The surface this nanobody covers is mostly loop, with a little helix, and much of it is greasy: tryptophan, methionine, proline and isoleucine, along with a few polar side chains. It belongs to a metal-sulfur cluster assembly factor from Anaerolineae.

The target sequence: MTGLGSYSETKIERGEVEAIREALRGVFDPEIGMSVVDLGLIREIIPTEEGVEIKMILTTPFCPLASLMVSQVQSAAESAVDRPVKVTLGTEPWHPSMMSREWPA

The starting nanobody: QVQLVESGGGLVQAGGSLRLSCAASGSVSSIFLMGWYRQAPGKERELVAAILVGDGNAYYADSVKGRFTISRDNAKNTVYLQMNSLKPEDTAVYYCAAMLRGSLPTYWGQGTQVTVSS

Every structure and binding effect here is computed, with nothing measured. Residues are numbered sequentially along each chain, without an antibody numbering scheme. Mutations are always in the binder, and each variant is built on and compared with the best design so far, the parent.

We begin in CDR2 with D55A+N57M. D55 grazes the target's T60, while N57 has no steady partner. Introduce the pair and what you get is no real shift in predicted binding. A55 still grazes T60, and M57 reaches the target's P61, apparently to little net benefit. The starting design remains the parent.

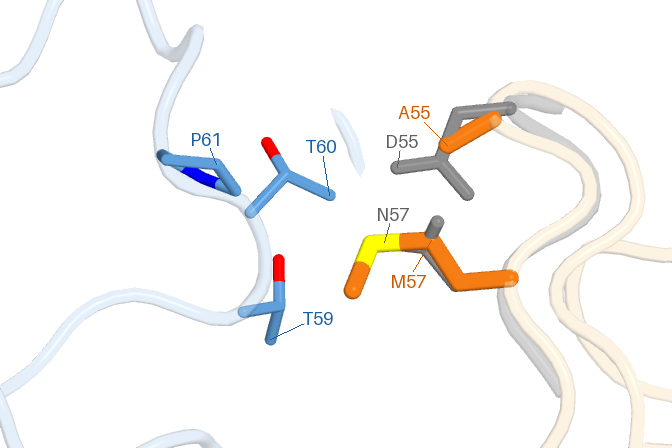
D55A+N57M near the target's T59, T60 and P61, with old side chains gray, new ones orange and target residues blue. The close-ups each come from a single predicted structure, whose polar contacts are dashed; the description keeps to bonds found in a majority of the models.

F32W changes a CDR1 ring that rests against the target's I32 and M34. The binder bearing it is predicted to stick better than the parent. Tryptophan keeps both contacts and adds the target's L39, W94 and M99, although the binder's L52 slips off W94. The larger ring probably fills a hydrophobic hollow that phenylalanine only partly covers. This variant becomes the parent.

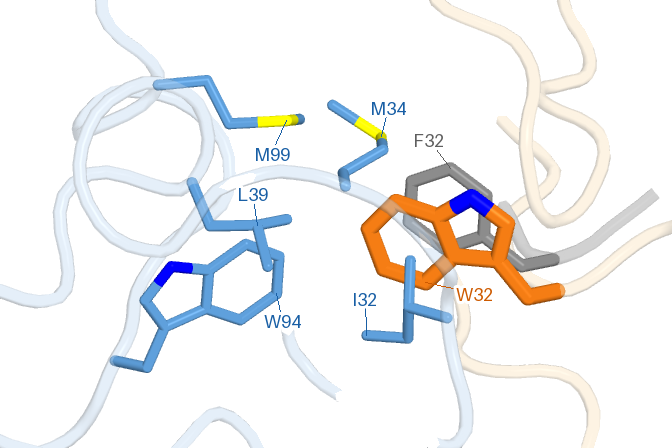
F32W among the target's I32, M34, L39, W94 and M99.

Next is L52N+Y59L+M99I+G102Y. L52 brushes the target's T59 and W94, and Y59 lies along W94, H95 and P96. In CDR3, the binder's M99 meets the target's M34 and M99, while G102 makes a backbone-to-backbone hydrogen bond with I32. With these mutations, the binder is predicted to bind far less tightly. No reliable pose emerges, so the cause can't be pinned down.

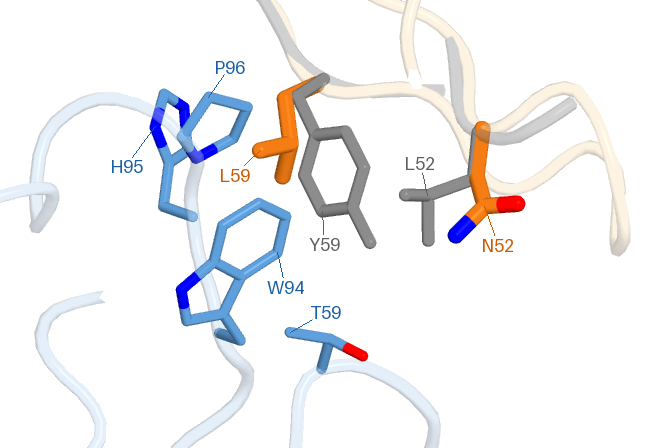
L52N and Y59L overlaid on the parent's pose, beside the target's T59, W94, H95 and P96.

A50D replaces a small side chain that touches the target's P96. Relative to the parent, it is predicted to be very detrimental, and the binder finds no convincing placement. Burying a charge against a nonpolar proline ring is a plausible reason.

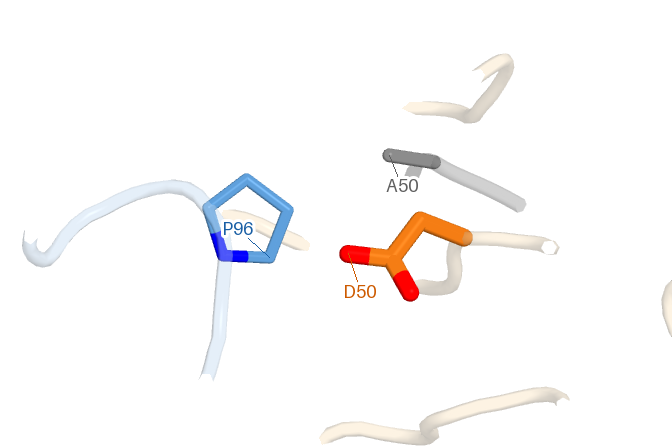
A50D beside the target's P96.

Y59F+L104G alters the tyrosine on the target's W94, H95 and P96, plus a CDR3 leucine that skims M34 and D38. Introduce both and the computed binding improves. F59 keeps all three partners, and G104 has no lasting contact. The binder's L33 and A97 pick up the target's W103, while A50 leaves P96. Shedding the hydroxyl may suit this patch, or glycine may let CDR3 settle, but the two effects can't be separated. Both mutations carry forward.

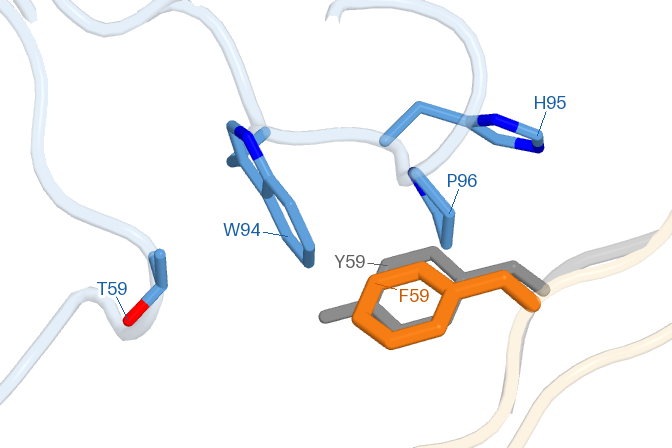
Y59F against the target's T59, W94, H95 and P96.

W32L+T106Y swaps the tryptophan in the hollow and a CDR3 threonine that leans on the target's W103. This binder is expected to stick far worse than the parent, and its pose is unresolved. Leucine may underfill the hollow, tyrosine may crowd W103, or both.

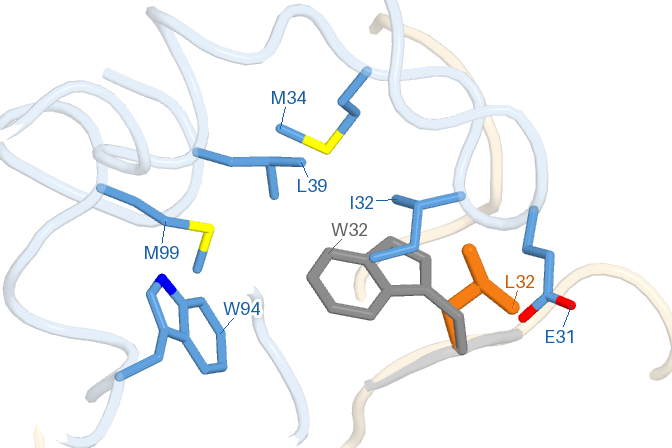
W32L overlaid on the parent's pose, near the target's I32, M34, L39, W94 and M99.

W32T+L33F changes the same tryptophan and its neighbor, which touches the target's W103. With this pair, the modelled binding is much weaker. T32 hydrogen-bonds to the backbone of the target's I32 and still touches I32 and M34, but misses L39, W94 and M99. F33 meets the target's P96 and M99, and the whole binder shifts, with its Y37 and A97 leaving W103. The new contacts seem a poor trade for a filled hollow.

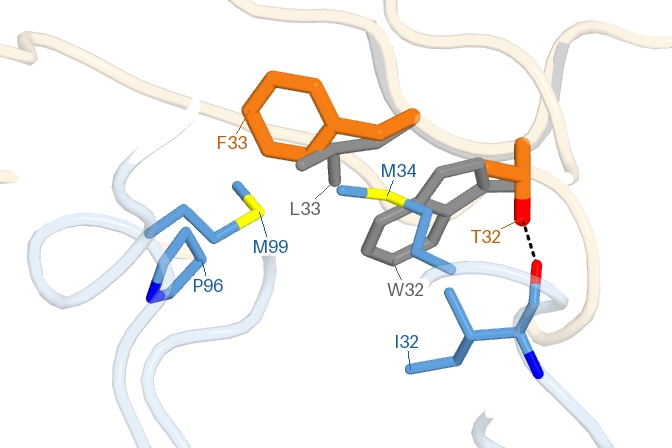
W32T+L33F with the old binder overlaid on the new pose, near the target's I32, M34, P96 and M99.

F59L, on its own, replaces the ring lying along the target's W94, H95 and P96. The prediction is that it is strongly detrimental. Leucine touches the same residues, but the backbone hydrogen bond from the binder's Y60 to H95 disappears. Phenylalanine's size and flat shape may hold the two chains at the spacing that bond needs.

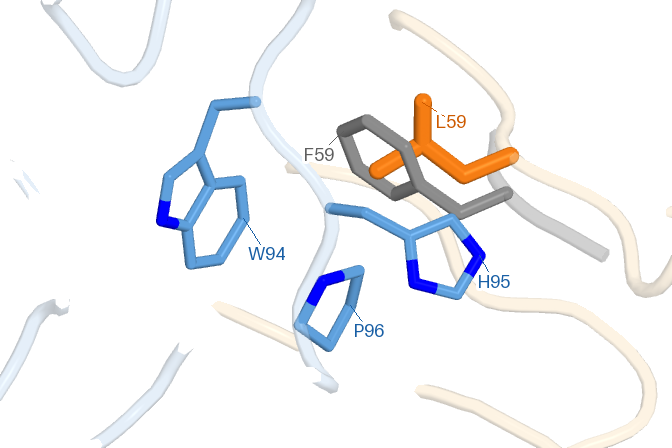
F59L against the target's W94, H95 and P96.

F59L+R101Q pairs that mutation with a change to the CDR3 arginine resting on the target's I32. What you get is a steep decline in predicted binding. Q101 keeps I32 and hydrogen-bonds to the backbone of the target's E31, but L59 loses H95 and the Y60 bond is missing again. Glutamine evidently doesn't make up for the leucine.

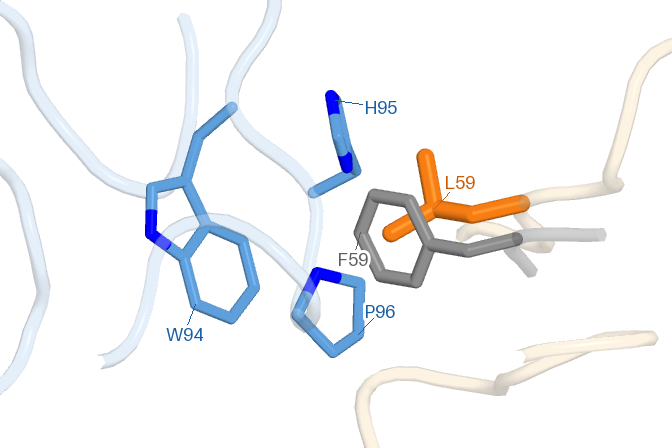
F59L, from F59L+R101Q, beside the target's W94, H95 and P96.

F59W+T106Y enlarges the ring on the target's W94, H95 and P96, as well as the threonine on W103. The binder bearing both is predicted to hold far worse than the parent. W59 loses W94, and Y106 touches the target's P104 instead of W103. The binder's Y60 and D55 lose their hydrogen bonds to H95 and T60, and its M99 leaves M34. Either bulky newcomer could be prying the interface apart.

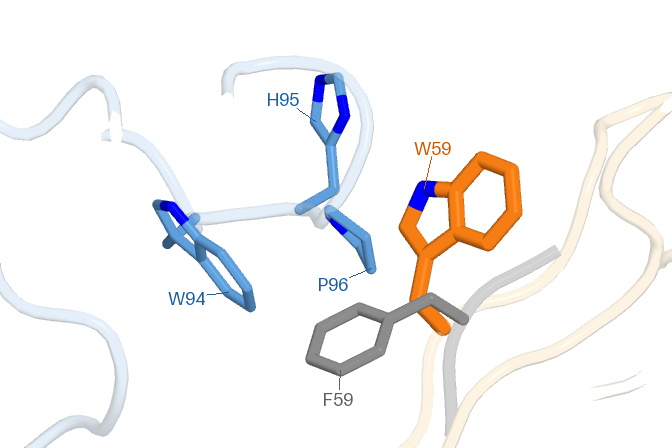
F59W beside the target's W94, H95 and P96.

R101S+G102P changes two CDR3 residues that meet the target's I32, through packing and a backbone hydrogen bond respectively. With these, the binder is expected to bind much less tightly, and no trustworthy pose appears. Proline has no backbone NH and restricts the loop's shape, which could break that bond, though serine may contribute too.

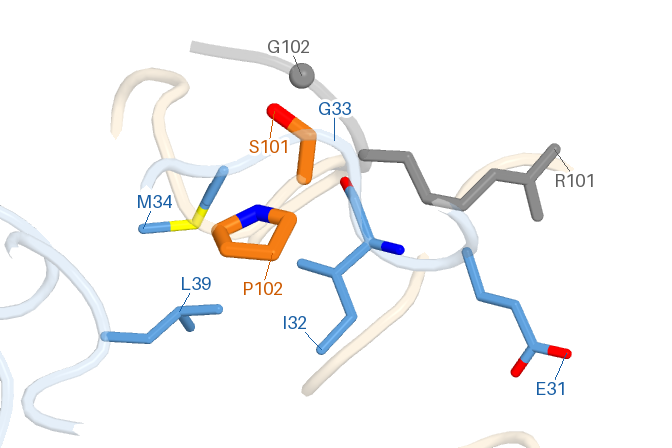
R101S+G102P overlaid on the parent's pose, near the target's E31, I32, G33, M34 and L39.

W32F+F59Y+M99R+G104L restores three starting residues and replaces the binder's methionine on the target's M34, M99 and W103. Going in, W32 fills the hollow, F59 lies along W94, H95 and P96, and G104 has no partner. The set is predicted to be highly detrimental. F32 reaches only I32 and M34, and R99 keeps only W103. Y59 retains its partners, while L104 grazes the target's D38 and E102. Lost hydrophobic packing is a likely cause.

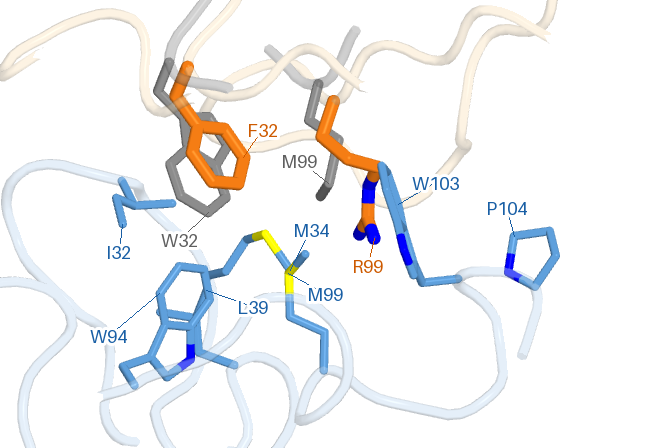
W32F and M99R near the target's I32, M34, L39, W94, M99, W103 and P104.

W32F+F59Y changes only the two rings, in the hollow and along the target's W94, H95 and P96. Introduce these and predicted binding falls sharply. Y59 keeps its contacts, but F32 gives up the target's L39, W94 and M99. The binder's L52 returns to W94, and D55 loses its bond to T60. This fits the earlier gain from F32W, and shows that a large drop doesn't require M99R.

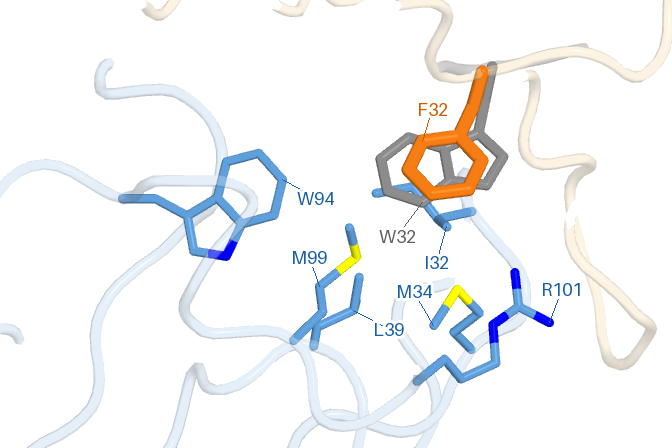
W32F near the target's I32, M34, L39, W94 and M99.

Now comes G54R+D55Q+R101K+P105R. The binder's G54 and P105 have no regular partners, D55 hydrogen-bonds to the target's T60, and the binder's R101 rests on I32. This variant is predicted to stick better than the parent. R54 forms a salt bridge with the target's E31, and Q55 hydrogen-bonds to that same glutamate while touching T60. K101 only brushes E31 and I32, and R105 makes no steady contact. Giving E31 a positive partner while removing a nearby negative charge is a reasonable explanation, though no mutation is tested alone. All four enter the parent.

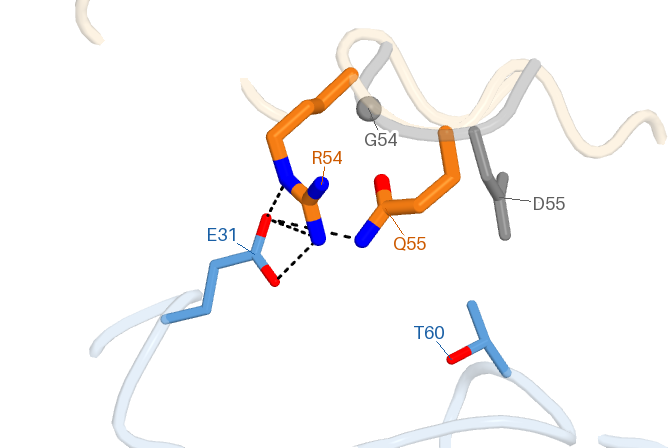
G54R and D55Q with the target's E31 and T60.

W32Y+L33I+K101R+G102E alters the tryptophan in the hollow, the leucine on the target's W103, the lysine skimming E31 and I32, and the glycine bonded to I32. With these mutations, the computed binding is far weaker, and the pose is too uncertain to read. Losing the tryptophan or the glycine is a natural suspect, but blame can't be assigned.

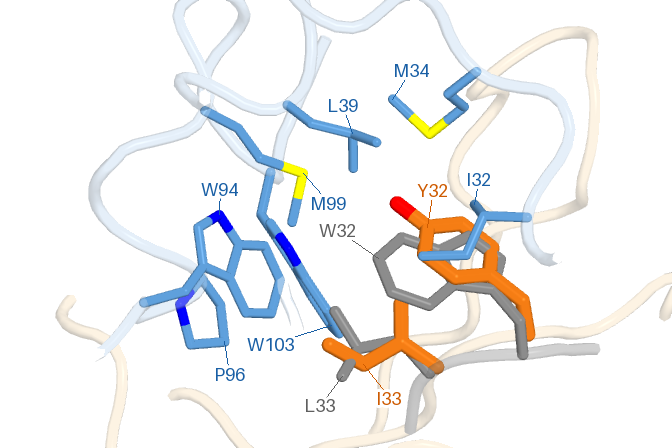
W32Y and L33I overlaid on the parent's pose, near the target's I32, M34, L39, W94, P96, M99 and W103.

A97D replaces a CDR3 alanine that touches the target's W103. It is predicted to be roughly neutral for binding. D97 forms a salt bridge with the target's R101, which also engages the binder's Y37 and M99. Meanwhile, the binder's L33 and M99 let go of W103, its R45 picks W103 up, and Y37 leaves P104. Gains and losses seem to cancel, and the parent stays.

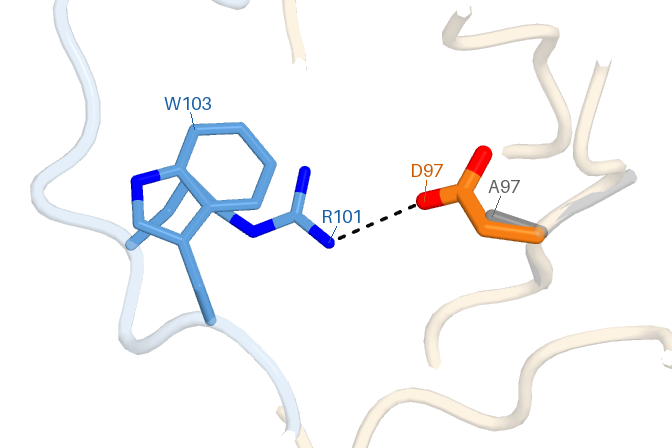
A97D beside the target's R101 and W103.

The best design overall carries F32W+G54R+D55Q+Y59F+R101K+L104G+P105R. It is predicted to bind far better than the starting nanobody, with a confidently modelled interface.

Its sequence: QVQLVESGGGLVQAGGSLRLSCAASGSVSSIWLMGWYRQAPGKERELVAAILVRQGNAFYADSVKGRFTISRDNAKNTVYLQMNSLKPEDTAVYYCAAMLKGSGRTYWGQGTQVTVSS

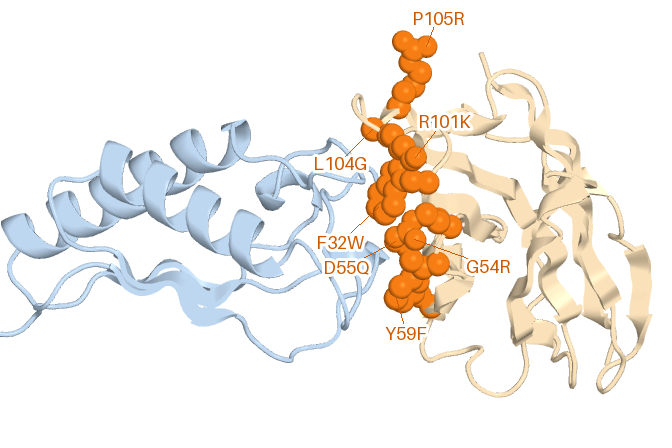
The final complex, with the target pale blue, the binder pale orange and side chains that differ from the start as orange spheres.

So what does this target want? The predictions favor tryptophan at binder position 32, filling the hollow formed by the target's I32, M34, L39, W94 and M99. They favor phenylalanine at 59, along the target's W94, H95 and P96, with the binder's Y60 backbone bonded to H95. The binder's L33, Y37, A97, M99 and T106 surround the target's W103 with uncharged side chains, and G102 pairs with the backbone of I32. Near the target's E31, a positive residue at 54 and a hydrogen-bond donor at 55 look useful, though that evidence comes from a combined variant.

The same predictions argue against smaller residues at 32, leucine at 59 and aspartate at 50. Replacing G102 or putting tyrosine at 106 also looks risky, although both are only tried alongside other mutations. A new charge seems best placed where it can find a partner, and even a salt bridge may gain nothing if it costs hydrophobic packing.